# Side-chain choices in a nanobody against an F420-dependent oxidoreductase

The starting design is a 120-residue nanobody (VHH) that sits with its CDR1 and CDR3 loops against the target, a bacterial F420-dependent PPOX class oxidoreductase of the TIGR03618 family. All structures and outcomes here come from computational predictions of the interface, not from measurements.

Target sequence: MKTQIPDSVKPWFDAPEFATIATMLPDGQPHLSVVWVERDGDELLVSTVKGRRKHLNIEKNSKVTLLVYPKEAPYSYVEVRGTATMTEEGGRELIDRAAKAYMDLDRYPMDDGTDNVRVVVRITPKKIVTLLR

Starting nanobody: EVQLVESGGGVVQPGGSLRLSCAASGFPFRTYVMYWYRQAAGIERELIASIGIDGGTDYVDSVKGRFTISRDNSENTMYLQMNSLRAEDTGLYYCAAGDPLADEPHADYWGQGTLVTVSS

A model of the two together, with the target as the first chain:
């Protein structure tokens, strides 16, 4: 049975809230970074670039944890524990959609003139912990 | 086309001041983390100051208290006010811009550099 994102918290993943993603460094220390997130049904998508720390960490250990909360109500939050898969396919499209949602830009300009290879991180939830206030 | 153009470099005596500018075009300036790097002869470029999209700043110890980074999003321009200049501040100063979502400081775009020479 697939872990489902509760309907009560889907809006937090459908609005441009900032999320924190935890990935595991080779020595077992969690690495945290702020990310943009998009929901695809009961899965979550995060954009990264090939060779960044979170990309390298996920290649070695696919377990990820993601935390999101409304900035205005930080005692209410959702933790998603899951596994990530990665693909380059769709990477440009994902970052462009996220740039529209988070920055109101029709396209993400940060990759222009660079060797960046965009990667879609697809997170399949295994356990979801919610605290709503 | 993304462009970063530095200006304001020159020759100055020790203890003097310079203000560097970085004019940006071809991208939404306000959405980038901006950096100043410097490169002395025979040495790798070093990050010396950064300013985030929310205005937070960071400096390496060797310039802290002497240099001030700032940005003007309405003019698409970043600045570096350099006070109490020392001979070891001599070098090429580069403006750079990077992804605010990178999980470490990383510059994707670079200017051509402006030369600062501190000598008597």
């Amino acid at each position: 049975m697939k872990t489902q994102i509760p309907d009560s918290v889907k809006p937090w993943f459908d609005a441009p809230e900032f999320a924190t993603i935890a990935t595991m460094l080779p020595d077992g220390q969690p690495h945290l970074s702020v990310v943009w997130v998009e929901r695809d049904g009961d899965e979550l998508l995060v954009s990264t670039v090939k060779g960044r720390r979170k990309h390298l960490n996920i290649e070695k250990n696919s377990k990820v944890t993601l935390l999101v909360y409304p900035k205005e109500a930080p005692y209410s939050y959702v933790e998603v524990r899951g596994t990530a898969t990665m693909t380059e396919e769709g990477g440009r499209e994902l970052i462009d959609r996220a740039a529209k949602a988070y920055m109101d830009l029709d396209r993400y300009p940060m990759d222009d003139g660079t060797d960046n290879v965009r990667v879609v991180v697809r997170i399949t939830p295994k356990k979801i912990v919610t605290l709503l206030r | 086309e993304v462009q970063l153009v530095e200006s304001g470099g020159g020759v100055v005596q020790p203890g003097g001041s310079l203000r560097l500018s970085c004019a940006a075009s071809g991208f939404p300036f306000r959405t980038y983390v901006m950096y100043w790097y410097r490169q002395a002869a025979g040495i790798e470029r070093e990050l010396i100051a950064s300013i985030g999209i929310d205005g937070g700043t960071d400096y390496v110890d060797s310039v802290k208290g002497r240099f001030t980074i700032s940005r003007d999003n309405s003019e698409n321009t970043m600045y570096l006010q350099m006070n109490s200049l020392r001979a070891e501040d001599t070098g090429l100063y580069y403006c750079a811009a990077g992804d605010p979502l990178a999980d470490e400081p990383h510059a994707d775009y670079w200017g051509q550099g402006t030369l600062v020479t501190v000598s008597s």

Residues are numbered sequentially along each chain, without an antibody numbering scheme. In CDR1, binder Pro28 rests on target Leu105 and Pro109, binder Thr31 on target Met103, and binder Tyr32 on target Met110. In CDR3, binder Asp99 forms salt bridges with target Arg52 and Arg118, and binder Asp103 forms one with target Lys54. Between these acids, binder Pro100 and Leu101 meet target Met110 and Trp36, respectively. Further along, binder Asp108 and Tyr109 lie against the target loop that runs from Pro109 to Thr114.

Each round mutates the baseline, the best design so far, and is compared with it.

Round 1. L101V shortens the CDR3 leucine that lies against target Trp36. Predicted affinity decreases, and the baseline keeps leucine. The variant cannot be placed reliably on the target, so its contacts are unknown. Valine is also hydrophobic, but it branches closer to the backbone and may not reach the tryptophan ring as well.

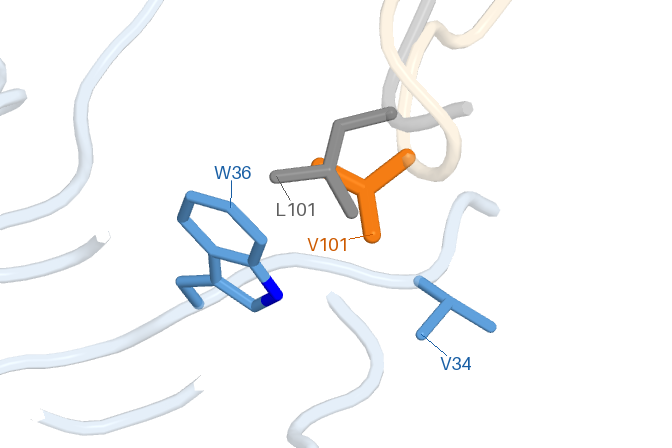
Binder mutation L101V near target Val34 and Trp36, with the old side chain in gray, the new one in orange and target residues in blue. In every panel, a dashed line is a polar contact in that particular model; only those that persist from model to model count as bonds in the text.

Round 2. R30Y+D103P changes both binding loops. Binder Arg30 only grazes target Met103, whereas binder Asp103 lies against target His31 and Arg53, hydrogen bonds to the backbone of Arg53 and Lys54, and pairs with the Lys54 charge. The combination is strongly disfavored by the calculation and is dropped. No dependable binding geometry emerges. Proline cannot reproduce the polar bonds of a carboxylate, which makes it the likelier cause, although the two mutations are not separated.

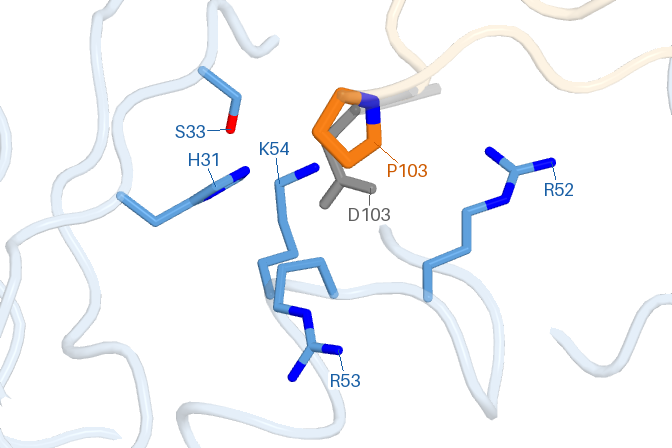
Binder mutation D103P beside target His31, Arg53 and Lys54.

Round 3. G98D+D108T adds an acid at one end of CDR3 and removes one at the other. Binder Gly98 has marginal contact with target Met110, and binder Asp108 rests on target Thr114. Predicted affinity is essentially unchanged, and the baseline stands. The new Asp98 finds no consistent partner, the new Thr108 brushes target Met110 and Thr114, and binder Asp99 now lies near the like charge of target Asp111. Both positions may be tolerant, or their effects may cancel.

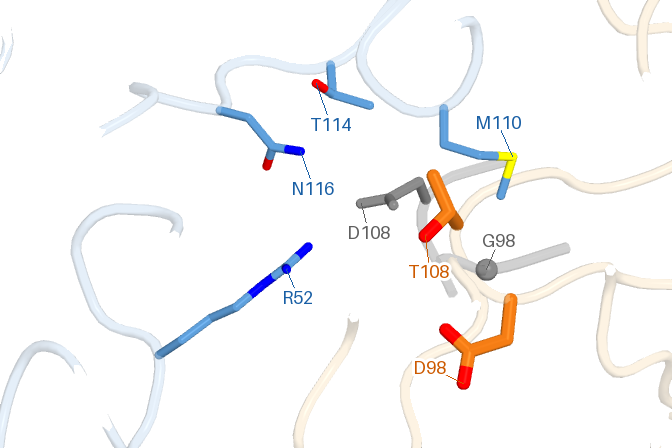
Binder mutations G98D+D108T with target Arg52, Met110, Thr114 and Asn116.

Round 4. R30I+D99Y replaces binder Arg30, at the edge of target Met103, and binder Asp99, which pairs with target Arg52 and Arg118 and hydrogen bonds to target Tyr108. Predicted affinity decreases sharply, so neither mutation is kept. The model gives no trustworthy arrangement of the complex. Putting a bulky neutral ring where an acid engages two arginines is a plausible cause, but a contribution from position 30 cannot be excluded.

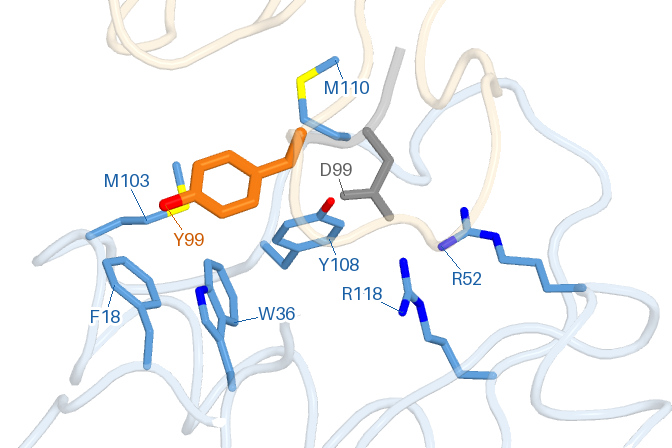
Binder mutation D99Y among target residues including Arg52, Tyr108 and Arg118.

Round 5. L101H puts an imidazole ring in place of the binder leucine that touches target Trp36. The mutation is computed to be unfavorable, and leucine stays. The variant's placement is too uncertain to describe. Histidine is flatter and more polar than leucine, and either property could make it a poorer match for this site.

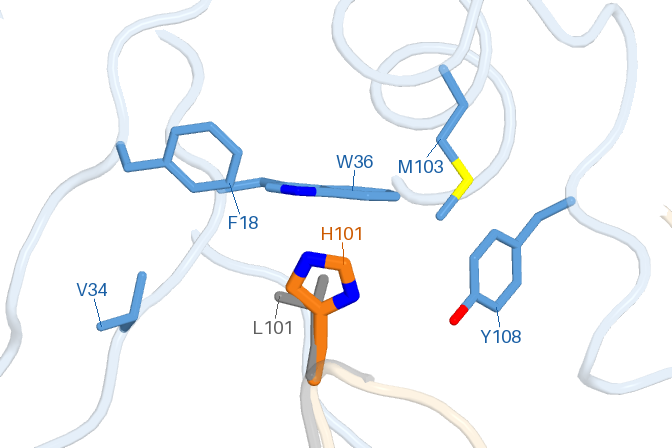
Binder mutation L101H with target Trp36 and the surrounding Phe18, Val34, Met103 and Tyr108.

Round 6. P28L exchanges the CDR1 proline, which rests on target Leu105 and Pro109, for leucine. Predicted affinity increases, and the variant becomes the baseline. Leu28 retains only the contact with target Leu105. Elsewhere, binder Leu101 gains contact with target Tyr108, and binder Asp99 comes near target Asp111. A longer hydrophobic side chain on a less constrained backbone may let the whole interface settle better, since the local contacts alone do not explain the gain.

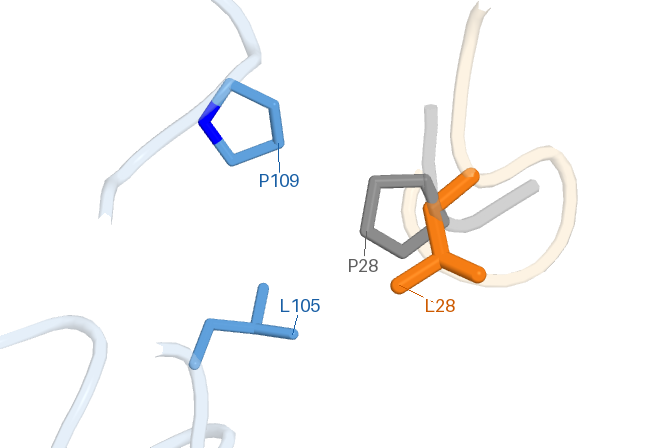
Binder mutation P28L beside target Leu105 and Pro109.

Round 7. Y32W+D103Y enlarges two binder residues. In this baseline, Tyr32 lies on target Met110 and hydrogen bonds to the backbone of target Pro109, while Asp103 engages target His31, Arg53 and Lys54. The calculation strongly disfavors the pair, and it is discarded. No reliable complex is obtained. As in round 2, loss of the acid at binder position 103 is a reasonable suspect, though tryptophan may also be too large for position 32.

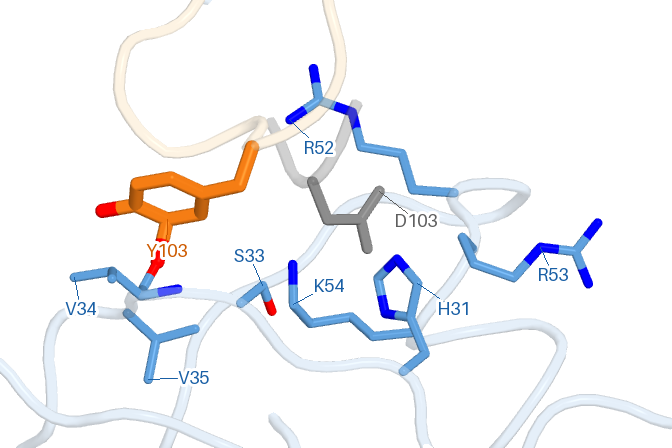
Binder mutation D103Y near target His31, Ser33, Arg53 and Lys54.

Round 8. H106R places a positive charge at a CDR3 position where histidine has no persistent contact with the target. The mutation is computed to be about neutral and is not adopted. The new arginine lies close to target Arg52. Like charges might be expected to repel, but a flexible side chain at the margin of the interface may accommodate this at little cost.

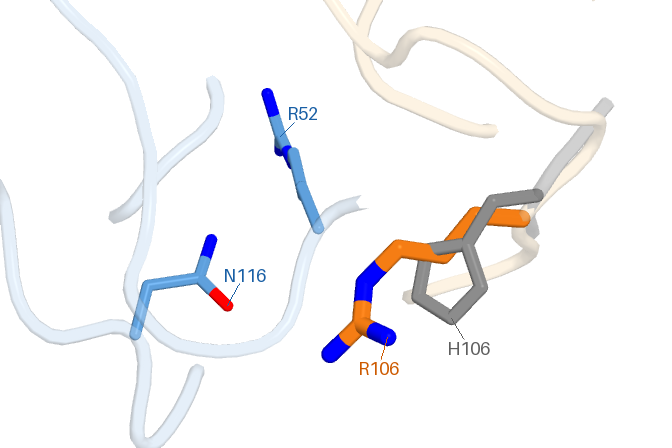
Binder mutation H106R with target Arg52 and Asn116.

Round 9. L101R+Y109L alters binder Leu101, which touches target Trp36 and Tyr108, and binder Tyr109, which hydrogen bonds to the backbone of target Asp112. Together they are computed to be unfavorable, leaving the baseline as it is. Arg101 still meets target Trp36 but not Tyr108, and Leu109 only skims target Asp112 and Gly113. The cost could come from the poorer fit at position 101, the missing hydrogen bond, or both.

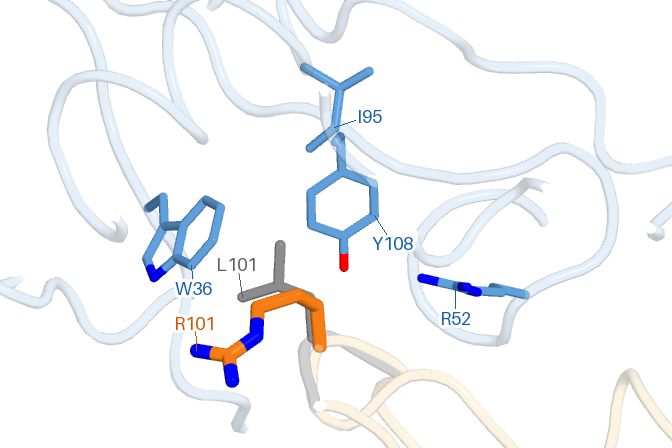
Binder mutation L101R among target Trp36, Arg52, Ile95 and Tyr108.

Round 10. A102D introduces an acid where the CDR3 alanine scarcely reaches target Arg52. The calculation favors the mutation, and it joins P28L in the baseline. Asp102 lies against that arginine and forms a salt bridge with it, while binder Tyr109 gains contact with target Thr114. The benefit probably comes from giving this basic patch an additional acidic partner while keeping the existing ones.

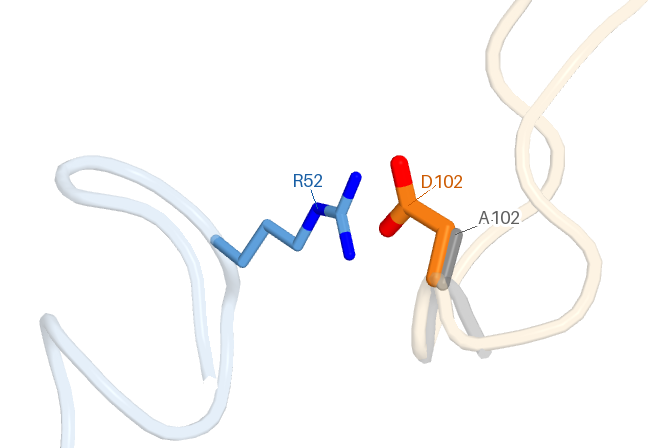
Binder mutation A102D beside target Arg52.

Round 11. L28I+Y32I installs two isoleucines in CDR1. Binder Leu28 touches target Leu105, and binder Tyr32 contacts target Met110 and bonds to the backbone of target Pro109. Predicted affinity increases, and both mutations are carried forward. Ile28 reaches target Leu105 and Pro109, and Ile32 stays on target Met110 without the hydrogen bond. That methionine loses its contact with binder Pro100 but gains packing and a backbone hydrogen bond from binder Tyr109. Compact branched side chains may fit this nonpolar surface better, although neither mutation can be credited alone.

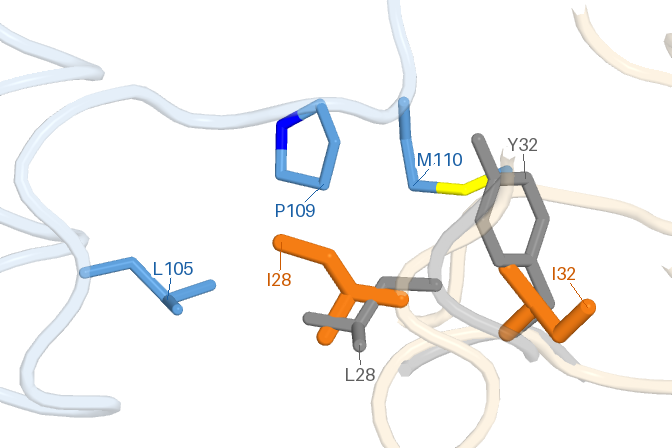
Binder mutations L28I+Y32I with target Leu105, Pro109 and Met110.

Round 12. D102E adds one methylene group to the binder acid that pairs with target Arg52. The longer side chain is disfavored by the calculation, so aspartate remains. Glu102 makes the same kinds of contact with the arginine, including the salt bridge, and the contacts therefore do not explain the result. One possibility is that the more flexible glutamate costs more to hold in place.

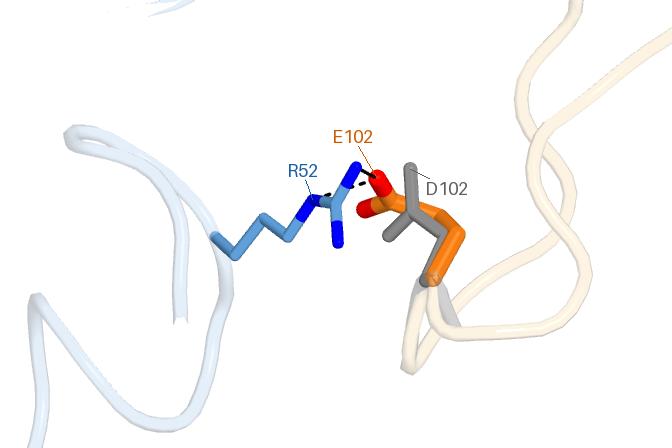
Binder mutation D102E next to target Arg52.

Round 13. T31H replaces the small CDR1 threonine that rests on Met103, in a helix of the target. Predicted affinity decreases, and threonine is retained. The histidine still touches that methionine, but binder Ile28 loses target Pro109, and binder Asp99 loses its packing and salt bridge with target Arg52. Binder Asp108 gains a salt bridge to the same arginine. The larger ring may shift the nanobody enough to disturb contacts in both loops.

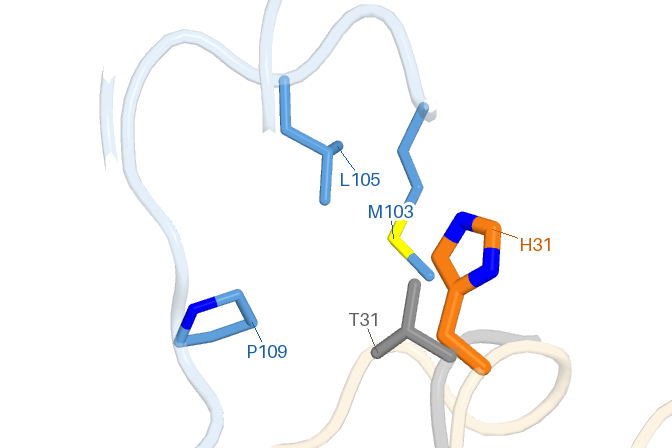
Binder mutation T31H near target Met103, Leu105 and Pro109.

Round 14. D103G removes the binder side chain that contacts target His31, bonds to the backbone of target Arg53 and Lys54, and pairs with the Lys54 charge. The mutation is computed to be strongly unfavorable and is rejected. Glycine makes only glancing contact with target His31, Ser33 and Lys54, and binder Asp99 loses its hold on target Arg52 and Met110. New hydrogen bonds, from the backbone of binder Leu101 and Asp102 to target Lys54 and from binder His106 to target Arg52, evidently do not compensate. This single mutation supports the inference that losing Asp103 contributes to the results of rounds 2 and 7.

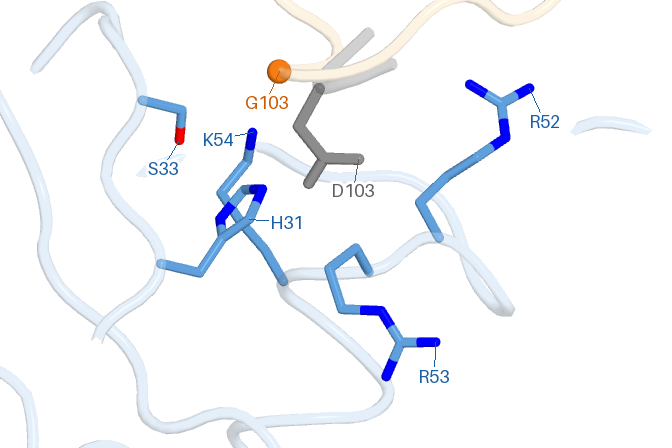
Binder mutation D103G with target His31, Ser33, Arg52, Arg53 and Lys54.

Round 15. L101W+D102E enlarges adjacent binder residues, the leucine on target Trp36 and Tyr108 and the aspartate paired with target Arg52. A large decrease in predicted affinity follows, and the baseline is unchanged. Trp101 contacts target Phe18, Val34 and Trp36 but not Tyr108, while Glu102 keeps the salt bridge. Binder Ile28 loses target Pro109, and binder Asp99 loses target Met110. Because D102E alone costs less in round 12, the tryptophan probably adds a penalty, perhaps by displacing the loop.

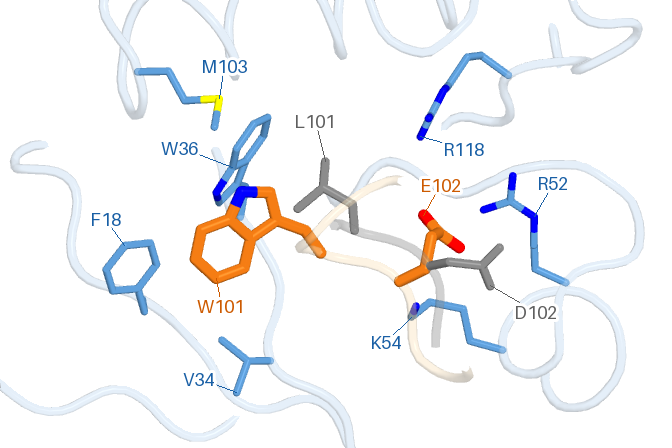
Binder mutations L101W+D102E among target residues including Phe18, Val34, Trp36 and Arg52.

Round 16. L101F substitutes an aromatic ring for the binder leucine that contacts target Trp36 and Tyr108. The calculation strongly disfavors it, and leucine is kept. Phe101 meets only the tryptophan, and binder Asp99 no longer lies snugly against target Arg52 and Met110. Taken with the other variants at position 101, this suggests that the site selects for the size and shape of leucine, and that hydrophobicity alone is insufficient.

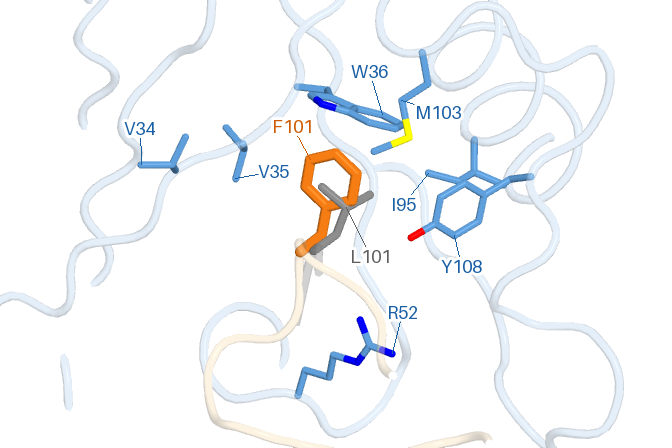
Binder mutation L101F near target Val34, Trp36, Arg52 and Tyr108.

Round 17. D99R reverses the charge of binder Asp99, which pairs with target Arg52 and Arg118, hydrogen bonds to target Tyr108, touches target Met110 and lies near target Asp111. Predicted affinity decreases greatly, and aspartate stays. The variant has no well-defined position on the target. Although arginine could in principle pair with Asp111, its bulk and its repulsion from the two target arginines probably dominate.

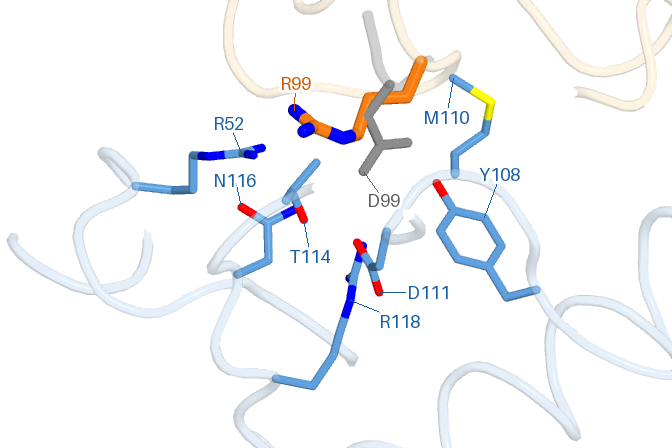
Binder mutation D99R among target Arg52, Tyr108, Met110, Asp111 and Arg118.

The best design in the series differs from the start by P28I+Y32I+A102D. The calculation favors it over the starting design by a wide margin, and its interface is predicted with moderate confidence.

Final nanobody: EVQLVESGGGVVQPGGSLRLSCAASGFIFRTIVMYWYRQAAGIERELIASIGIDGGTDYVDSVKGRFTISRDNSENTMYLQMNSLRAEDTGLYYCAAGDPLDDEPHADYWGQGTLVTVSS

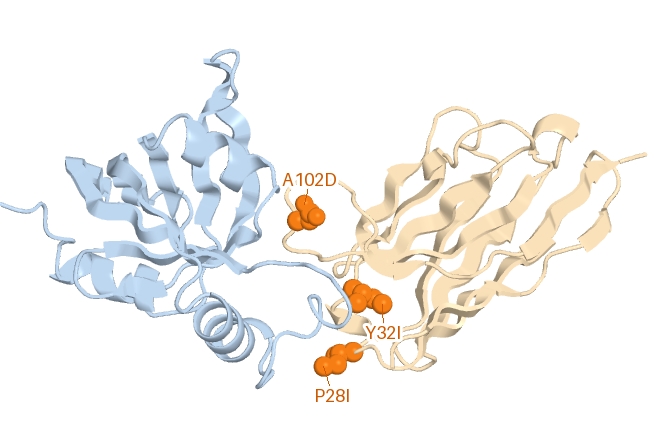
The whole final complex, with the target in pale blue, the binder in pale orange and the side chains that differ from the start as orange spheres.

Against this target, the predictions favor an acidic CDR3 facing the basic residues Arg52, Lys54 and Arg118. Binder Asp99 engages both arginines, and binder Asp103 engages the lysine and the helical backbone around it. Every variant lacking either acid is strongly disfavored. A further acid at binder position 102 increases predicted affinity, with aspartate preferred to glutamate. Between these charges, position 101 is best served by leucine against target Trp36 and Tyr108, since the shorter, aromatic and charged replacements all appear in disfavored variants.

In CDR1, the predictions favor compact side chains: isoleucines at positions 28 and 32, tested together, against target Leu105, Pro109 and Met110, and threonine over histidine at position 31. In CDR3, binder Tyr109 also hydrogen bonds to the backbone of the target loop, although its contribution is not isolated, while binder positions 98, 106 and 108 appear tolerant of the mutations tried. The changes to avoid, by these predictions, are removing or reversing the central negative charges and adding bulk at binder positions 31 and 101, where a larger residue can keep a local contact yet disturb others across the interface.